Q: A phenylalanine sits in a loop of the target, a RES domain-containing protein, where two helices of a 63-residue minibinder meet it.

The target sequence is: MVQTIERSGVYYRIAKPGWNDPLDTSPAKETGGRWNPPGQFGALYLNRTIEVAAANARWQHRGRAIGLFDLQPDRRPILVATAVPNAHVLDVVTGSGIRALRLPASYPFAVDHSRCQPIGRRAYKSAIPGVACRSAAECTASSWVGEELAWFDRALPLREQGPRREFADWYPDSIPG

The starting binder is: SYDFDKFEPEQKEVVEQMKFHFSGKDYKKAIAILEKKYPKGATVEQLAEGLMAFMALLEEEKQ

Predicted structure:
Amino acid sequence: MVQTIERSGVYYRIAKPGWNDPLDTSPAKETGGRWNPPGQFGALYLNRTIEVAAANARWQHRGRAIGLFDLQPDRRPILVATAVPNAHVLDVVTGSGIRALRLPASYPFAVDHSRCQPIGRRAYKSAIPGVACRSAAECTASSWVGEELAWFDRALPLREQGPRREFADWYPDSIPG
Amino acid sequence: SYDFDKFEPEQKEVVEQMKFHFSGKDYKKAIAILEKKYPKGATVEQLAEGLMAFMALLEEEKQ
Repeated sequence: MVQTIERSGVYYRIAKPGWNDPLDTSPAKETGGRWNPPGQFGALYLNRTIEVAAANARWQHRGRAIGLFDLQPDRRPILVATAVPNAHVLDVVTGSGIRALRLPASYPFAVDHSRCQPIGRRAYKSAIPGVACRSAAECTASSWVGEELAWFDRALPLREQGPRREFADWYPDSIPG
Repeated sequence: SYDFDKFEPEQKEVVEQMKFHFSGKDYKKAIAILEKKYPKGATVEQLAEGLMAFMALLEEEKQ
């Protein structure tokens, strides 16, 4: 038996400047993501907080010859906000939810997408609208402070809320510009 | 010492997570602890446990 958790509110997605529709699920359907196998269904991958989005931006640019802050300011990722309606999503946040899915105690570490994708597919087939999960990029050993949300393409479509924010406006204050 | 080129992809991913979460100095300390505890190599699970244990150590030092 899988556990669900209630989630709602404003979530965030980072995107390339000039991206036509940052909330389009088609790219994830083609390539797959952590909770959706490629070629079967799409999902939109969202960050619960701006801090999680910032951590993921740093992770995406890790170890590159051109790091996140080496990009020209207008090439740095933008932030898109969206309001997620109240929903019961698969619980991959709490210890009991993680145990119910038989994920290891080391989750979110040491667990690759091939272990997660069948879990996401089962949730999708059960008409669960998405997966709430721990962030590996924004966490502490004593708590899972950062969360992400995978929102399945059969769930209620999401719309952008407010203006898209340029990197200098959304990225946390420690590094303006 | 570890031969990271021989690590499996899943082991390498955990090492990338360690490099992401720890400063260069702290990363070297975390690896040194793992090499002492598991001198012949560490499984994916042991690497992940080491990552989490060292994060906890650093958090305790900060209070």

How do they fit together?

A: That residue is the target's Phe109, contacted by binder Gln17 from helix 1 and Ala48, Leu51 and Met52 from helix 3. Helix 1 also lies against target Trp59 and Ala137, while helix 3 reaches the target loop from Cys139 to Ser142. All structures and outcomes here are computed rather than measured, with each mutation's effect inferred from how a model rates the predicted interface. Each candidate is made from the template, meaning the best binder so far.

Q: What happens with Glu16Trp and His21Tyr in the binder's helix 1?

A: The candidate underperforms in silico. In the template, Glu16 rests on target Trp59 and forms a salt bridge with target Arg62, while His21 hydrogen-bonds to the backbone of target Ala136. Bulkier aromatic rings could disrupt either interaction, but the candidate has no reliable placement, and the two effects cannot be separated.

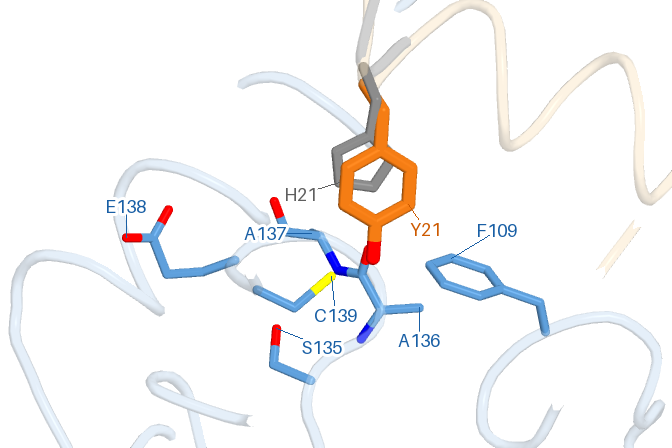
His21Tyr is laid onto the template's pose near target Phe109 and Ser135 to Cys139, with the old side chain gray, the new one orange and target residues blue. In every panel, a dashed line is a polar contact in that particular model; the text goes by what most predictions agree on, which may be fewer bonds.

Q: And Met52Leu with Met55Leu, in helix 3?

A: By the model, this pair is less likely to bind. Met52 lies against target Ser106 and Phe109, and Met55 against target Cys139 and Thr140. Leucine is also hydrophobic, but shorter and branched, so it may fit these loops less well. Its own contacts are uncertain.

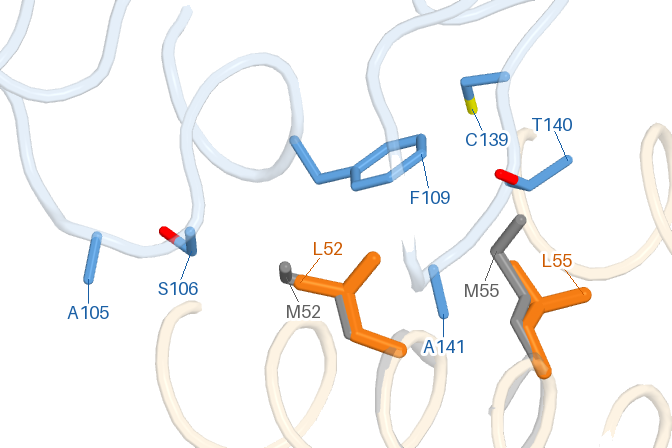
Met52Leu and Met55Leu are overlaid on the template's pose beside target Ser106, Phe109, Cys139 and Thr140.

Q: What does Glu10Leu do?

A: It outperforms the starting design in silico and becomes the template. Glu10, in helix 1, holds a negative charge near the target's negative Asp112. Leucine instead packs against target Ala110 and Asp112, so the gain plausibly comes from trading repulsion for close contact.

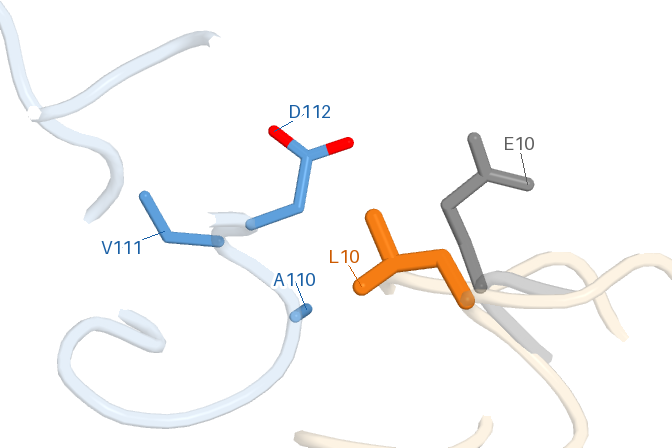
Glu10Leu is shown with target Ala110, Val111 and Asp112.

Q: With Leu10 in place, how do His21Leu and Glu45Thr fare?

A: They make the candidate far less likely to bind, by the model. His21 hydrogen-bonds to the target's Ala136 backbone, and Glu45, in helix 3, to target Ser106. A leucine side chain cannot hydrogen-bond, and threonine may be too short to reach. Either could matter, and no dependable pose settles it.

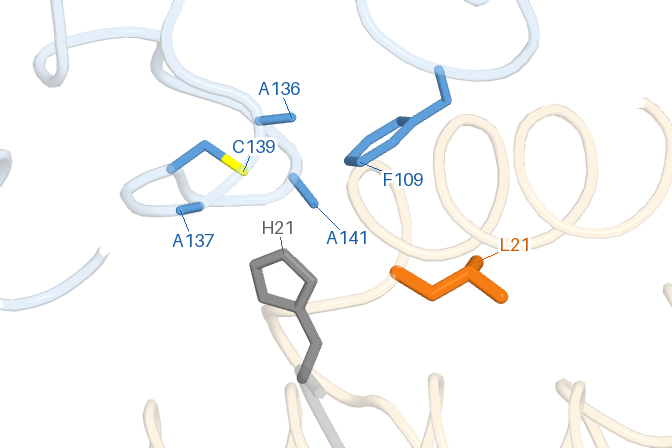
His21Leu is placed on the template's pose among target Phe109, Ala136, Ala137 and Cys139.

Q: What about Met55Val?

A: It underperforms by a wide margin in silico. Met55 stretches along target Cys139, Thr140 and Ala141, whereas valine only grazes Cys139 and Ala141, apparently lacking the reach. Elsewhere, binder His21 gains contact with target Glu138 and Cys139, and binder Leu10 loses target Ala110.

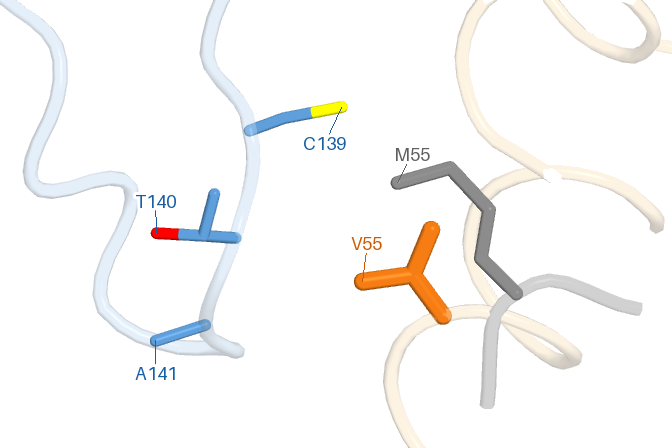
Met55Val appears beside target Cys139, Thr140 and Ala141.

Q: How do Ala48Ile and Glu59Asp, both in helix 3, compare with the template?

A: The model rates this candidate much less likely to bind. In the template, Ala48 just brushes target Ser106, Phe109 and Ala110, and Glu59 rests on target Thr140. Isoleucine may crowd the first spot and aspartate may fall short of the second, though the complex is too uncertain to show either.

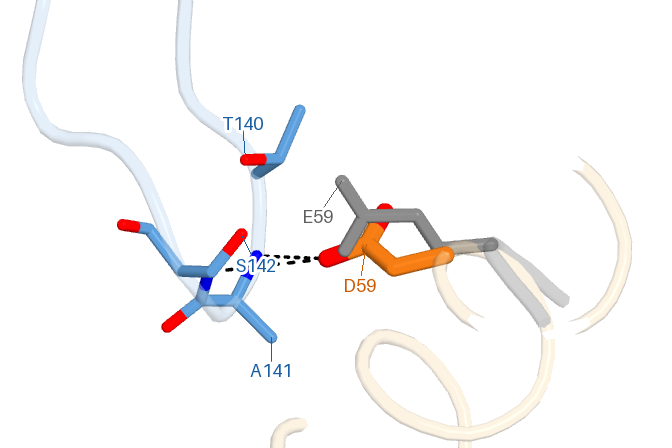
Glu59Asp is drawn with target Thr140, Ala141 and Ser142.

Q: What does Met55Leu do alone?

A: It underperforms in silico. Leucine contacts target Phe109 in place of methionine's partners, target Cys139, Thr140 and Ala141. This suggests that contact with Phe109 does not make up for leaving that loop.

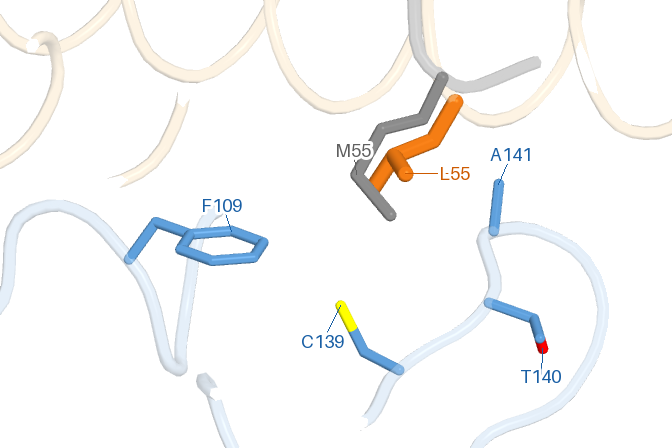
Met55Leu is shown among target Phe109, Cys139, Thr140 and Ala141.

Q: And Met55Thr?

A: Binding becomes far less likely, by the model, and Met55 stays. No trustworthy pose emerges, but threonine is short and branched like valine, as well as more polar. It probably cannot cover target Cys139 to Ala141 as a long, flexible methionine does.

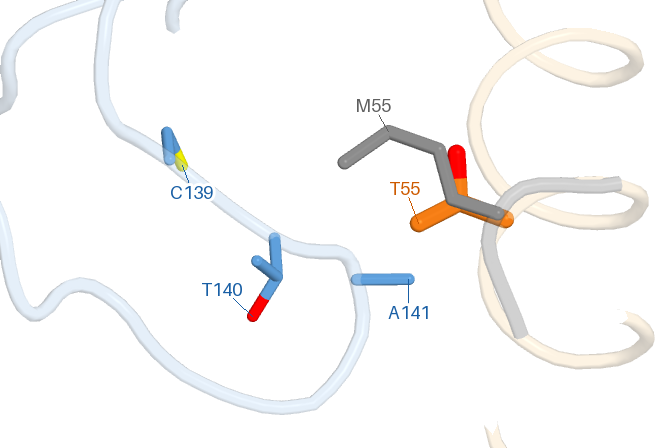
Met55Thr is seen next to target Cys139, Thr140 and Ala141.

Q: What comes of Glu13Lys with Met52Ile?

A: The pair outperforms in silico, and both mutations join Leu10 in the template. Glu13, in helix 1, has no consistent target contact by this stage, and lysine sits near target Arg34, a like charge that should be unfavorable. Ile52 keeps methionine's contacts with target Ser106 and Phe109, perhaps with less flexibility to lose. The contacts do not explain the gain, and neither mutation can take sole credit.

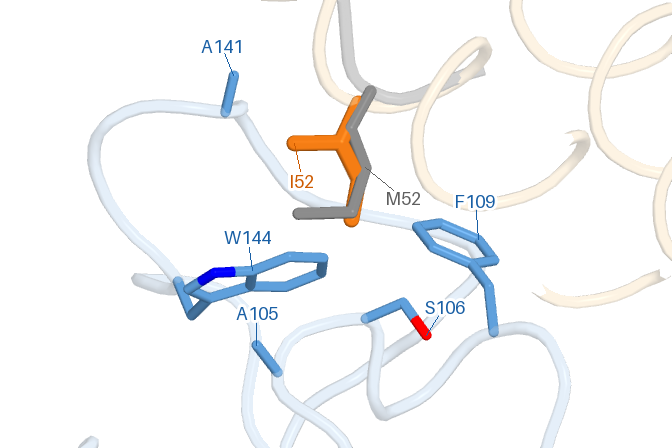
Met52Ile is shown with target Ala105, Ser106, Phe109, Ala141 and Trp144.

Q: How does Val44Ala fare?

A: This candidate is more likely to bind, by the model, so Ala44 is carried forward. Val44, in helix 3, lies against target Ala110, which alanine hardly reaches. A smaller side chain may let the helix settle more comfortably against the loop, and alanine generally suits a helix better than valine.

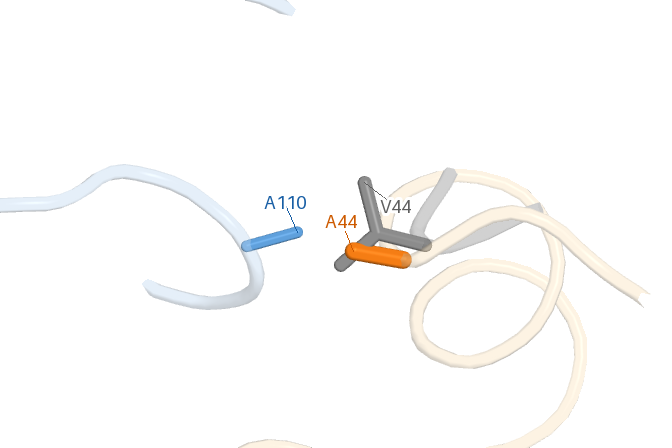
Val44Ala appears opposite target Ala110.

Q: What about Phe20Leu, in helix 1?

A: It underperforms heavily in silico. The Phe20 ring lies against target Arg58, Trp59 and Ala137, and a flat aromatic face is well suited to arginine and tryptophan neighbors. Leucine presumably covers less of that surface, although the model cannot place this candidate with confidence.

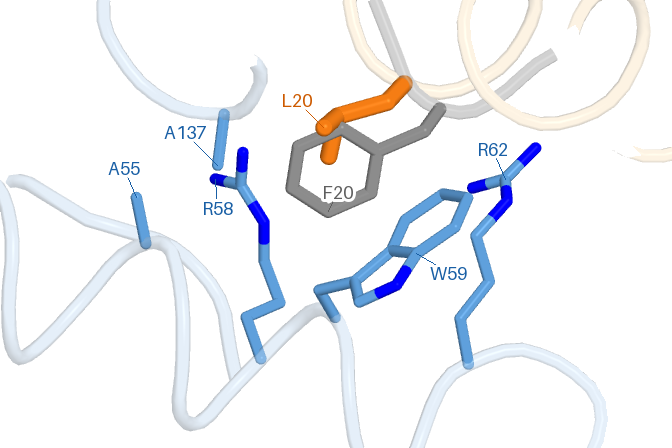
Phe20Leu is drawn among target Ala55, Arg58, Trp59, Arg62 and Ala137.

Q: And His21Asn?

A: By the model, it is much less likely to bind. Histidine hydrogen-bonds to the backbone of target Ala136 and leans on target Ala137. Asparagine keeps neither interaction and only skims target Phe109, Ala136 and Cys139. Being able to hydrogen-bond seems insufficient without the ring's reach and shape.

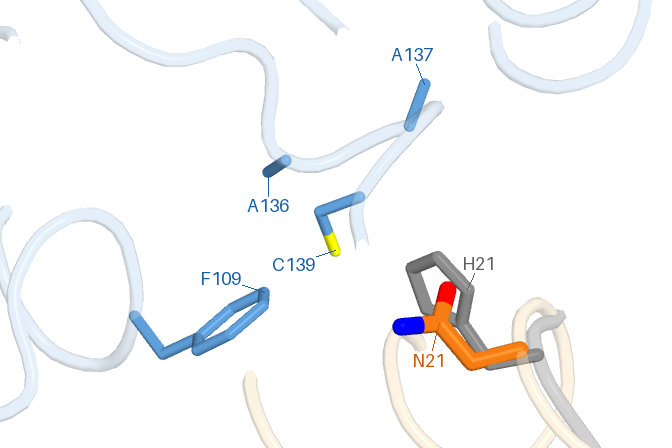
His21Asn is shown near target Phe109, Ala136, Ala137 and Cys139.

Q: What does Lys29Arg do in helix 2?

A: It underperforms the template in silico. Neither side chain makes lasting contact with the target, and the charge is unchanged. Binder Glu59 loses its contact with target Thr140, but nothing at position 29 explains why.

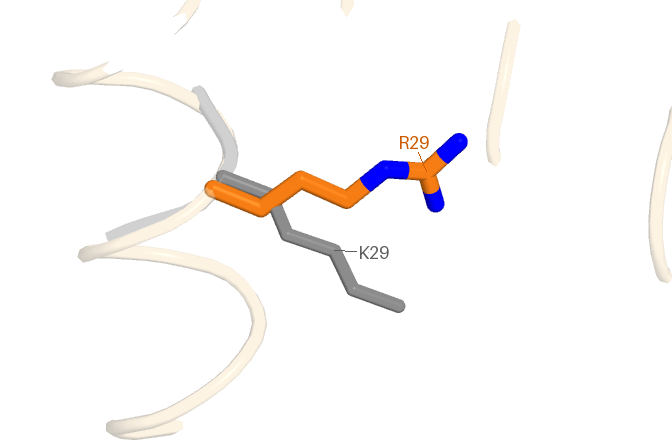
Lys29Arg is shown with no target residue near enough to draw.

Q: How about Leu10Tyr together with Val14Ile?

A: The candidate underperforms sharply in silico. Leu10 and Val14 lie a turn apart on helix 1 and share target Ala110, with Leu10 also touching target Asp112. Enlarging both may overfill that space, but with no reliable pose this remains a guess.

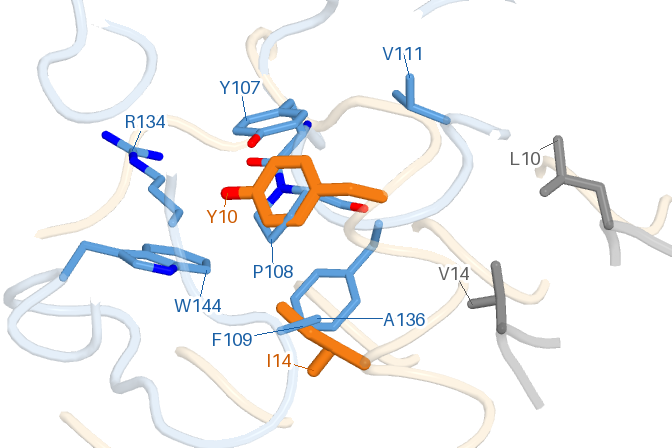
Leu10Tyr and Val14Ile are overlaid on the template's pose, with target residues including Tyr107, Pro108, Phe109 and Val111.

Q: And Leu10Met with Ile52Leu?

A: These leave the design far less likely to bind, by the model. Met10 retains target Ala110 and Asp112, while Leu52 retains target Ser106 and Phe109 and adds Trp144. The contacts do not account for so large a drop, and either mutation could be responsible.

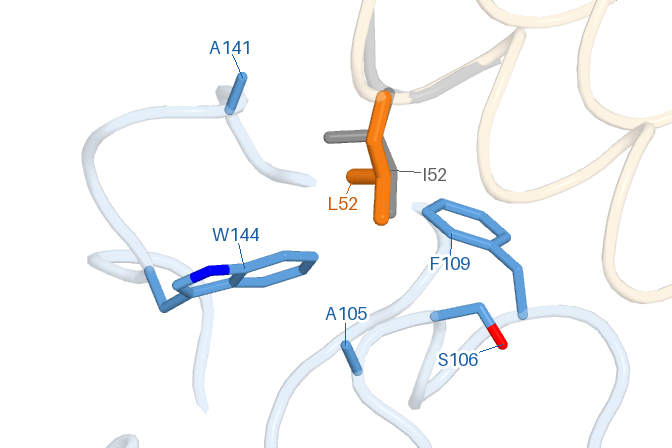
Ile52Leu appears with target Ala105, Ser106, Phe109, Ala141 and Trp144.

Q: What happens with Ala48Leu?

A: In silico, it greatly underperforms. Ala48 sits directly against target Phe109 in this template, and the leucine version finds no convincing placement. The likely reason is that the gap between helix 3 and this loop has little room beyond a methyl group.

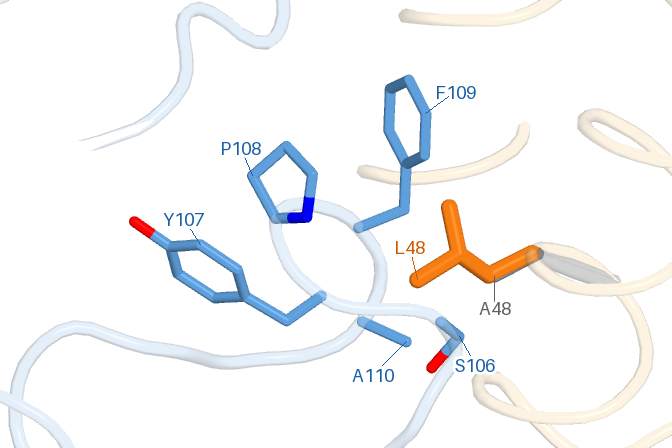
Ala48Leu is laid onto the template's pose beside target Ser106 to Ala110.

Q: What about Ala48Gly with Glu60Lys?

A: This candidate outperforms in silico, and both mutations enter the template. Gly48 only brushes target Ser106 and Phe109, but binder Glu45 gains contact with target Pro104, and binder Glu49 with target Ala105 and Ser106. Removing the methyl group may let helix 3 approach the loop more closely. Position 60, further along that helix, has no consistent target contact before or after, yet its charge reversal could still contribute.

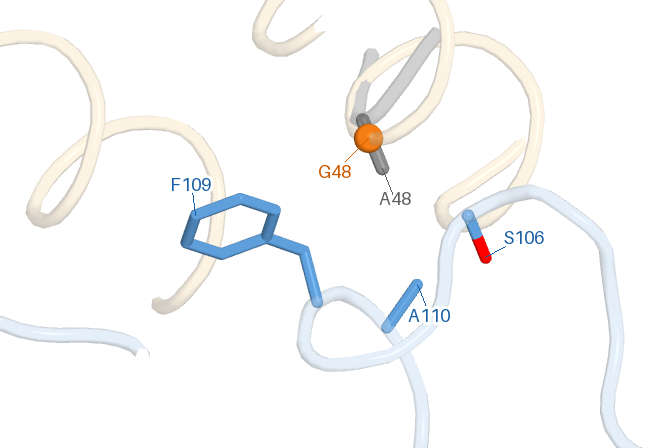
Ala48Gly is shown facing target Ser106, Phe109 and Ala110.

Q: From there, what does Gly48Ile do?

A: It makes binding much less likely, by the model. Glycine lies lightly against target Ser106 and Phe109, and a branched side chain would probably wedge the helix away from them. The pose is uncertain, but that reading fits the earlier leucine and isoleucine candidates here.

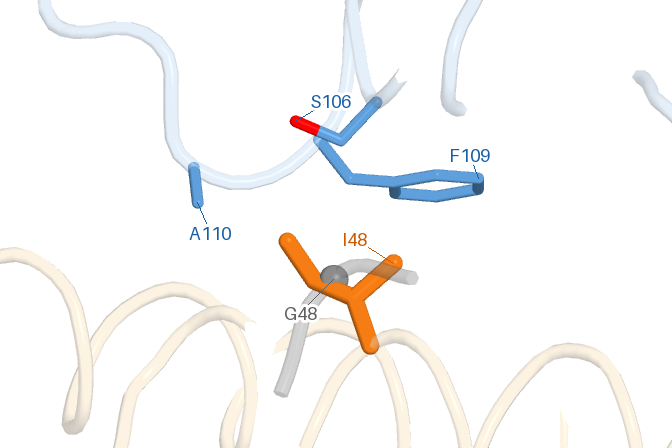
Gly48Ile is drawn beside target Ser106, Phe109 and Ala110.

Q: How do Gln17Tyr and Phe20Leu fare together?

A: They underperform in silico, leaving the template unchanged. Tyr17 keeps glutamine's contacts with target Trp59 and Phe109 and adds Ala136 and Ala137, while binder Lys13 gains target Trp59. Leu20, however, holds only target Ala137, losing Arg58 and Trp59. The drop is smaller than for Phe20Leu alone, so tyrosine may partly compensate, although the templates differ.

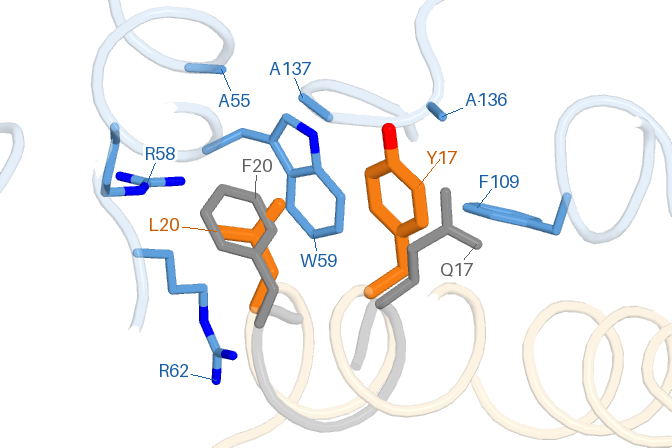
Gln17Tyr and Phe20Leu are shown with target Arg58, Trp59, Phe109, Ala136 and Ala137.

Q: Which design is best overall?

A: It is the one carrying Glu10Leu, Glu13Lys, Val44Ala, Ala48Gly, Met52Ile and Glu60Lys. It far outperforms the start in silico, and its interface is predicted with confidence.

Its sequence is: SYDFDKFEPLQKKVVEQMKFHFSGKDYKKAIAILEKKYPKGATAEQLGEGLIAFMALLEKEKQ

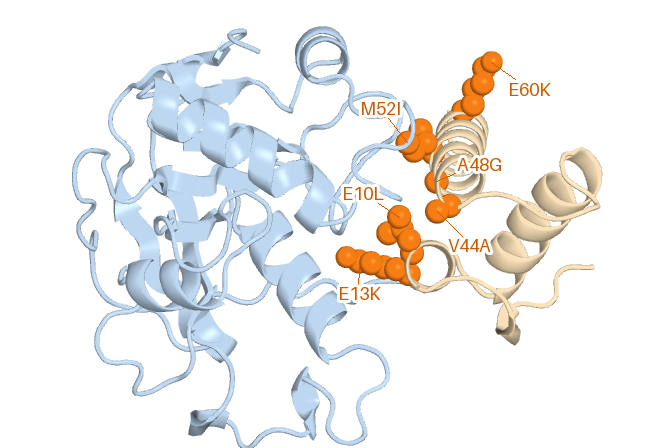
The whole final complex has the target in pale blue and the binder in pale orange, with side chains that differ from the start as orange spheres.

Q: What does this target want from a binder?

A: On helix 1, the predictions favor an aromatic Phe20 against target Arg58, Trp59 and Ala137, and His21 hydrogen-bonded to the target's Ala136 backbone. At position 10, beside target Ala110 and Asp112, they prefer leucine to a negative charge. Binder Val14 also covers target Ala110, and binder Glu16 and Gln17 meet target Trp59, though no candidate changes any of these alone.

On helix 3, they favor small residues at 44 and 48, hydrophobic Leu51 and Ile52 against target Phe109, and a long, unbranched Met55 along target Cys139 to Ala141. Polar contacts flank this patch in the best design: binder Glu45 forms a salt bridge with target Arg115, and binder Glu59 hydrogen-bonds to target Ser142 and the backbone of Ala141.

The predictions argue against bulk at 48, shorter branched side chains at 55, leucine at 20 and the substitutes tried for His21. They favor a binder that leaves room for the target's Phe109 loop and reaches the surfaces around it with rings and longer side chains.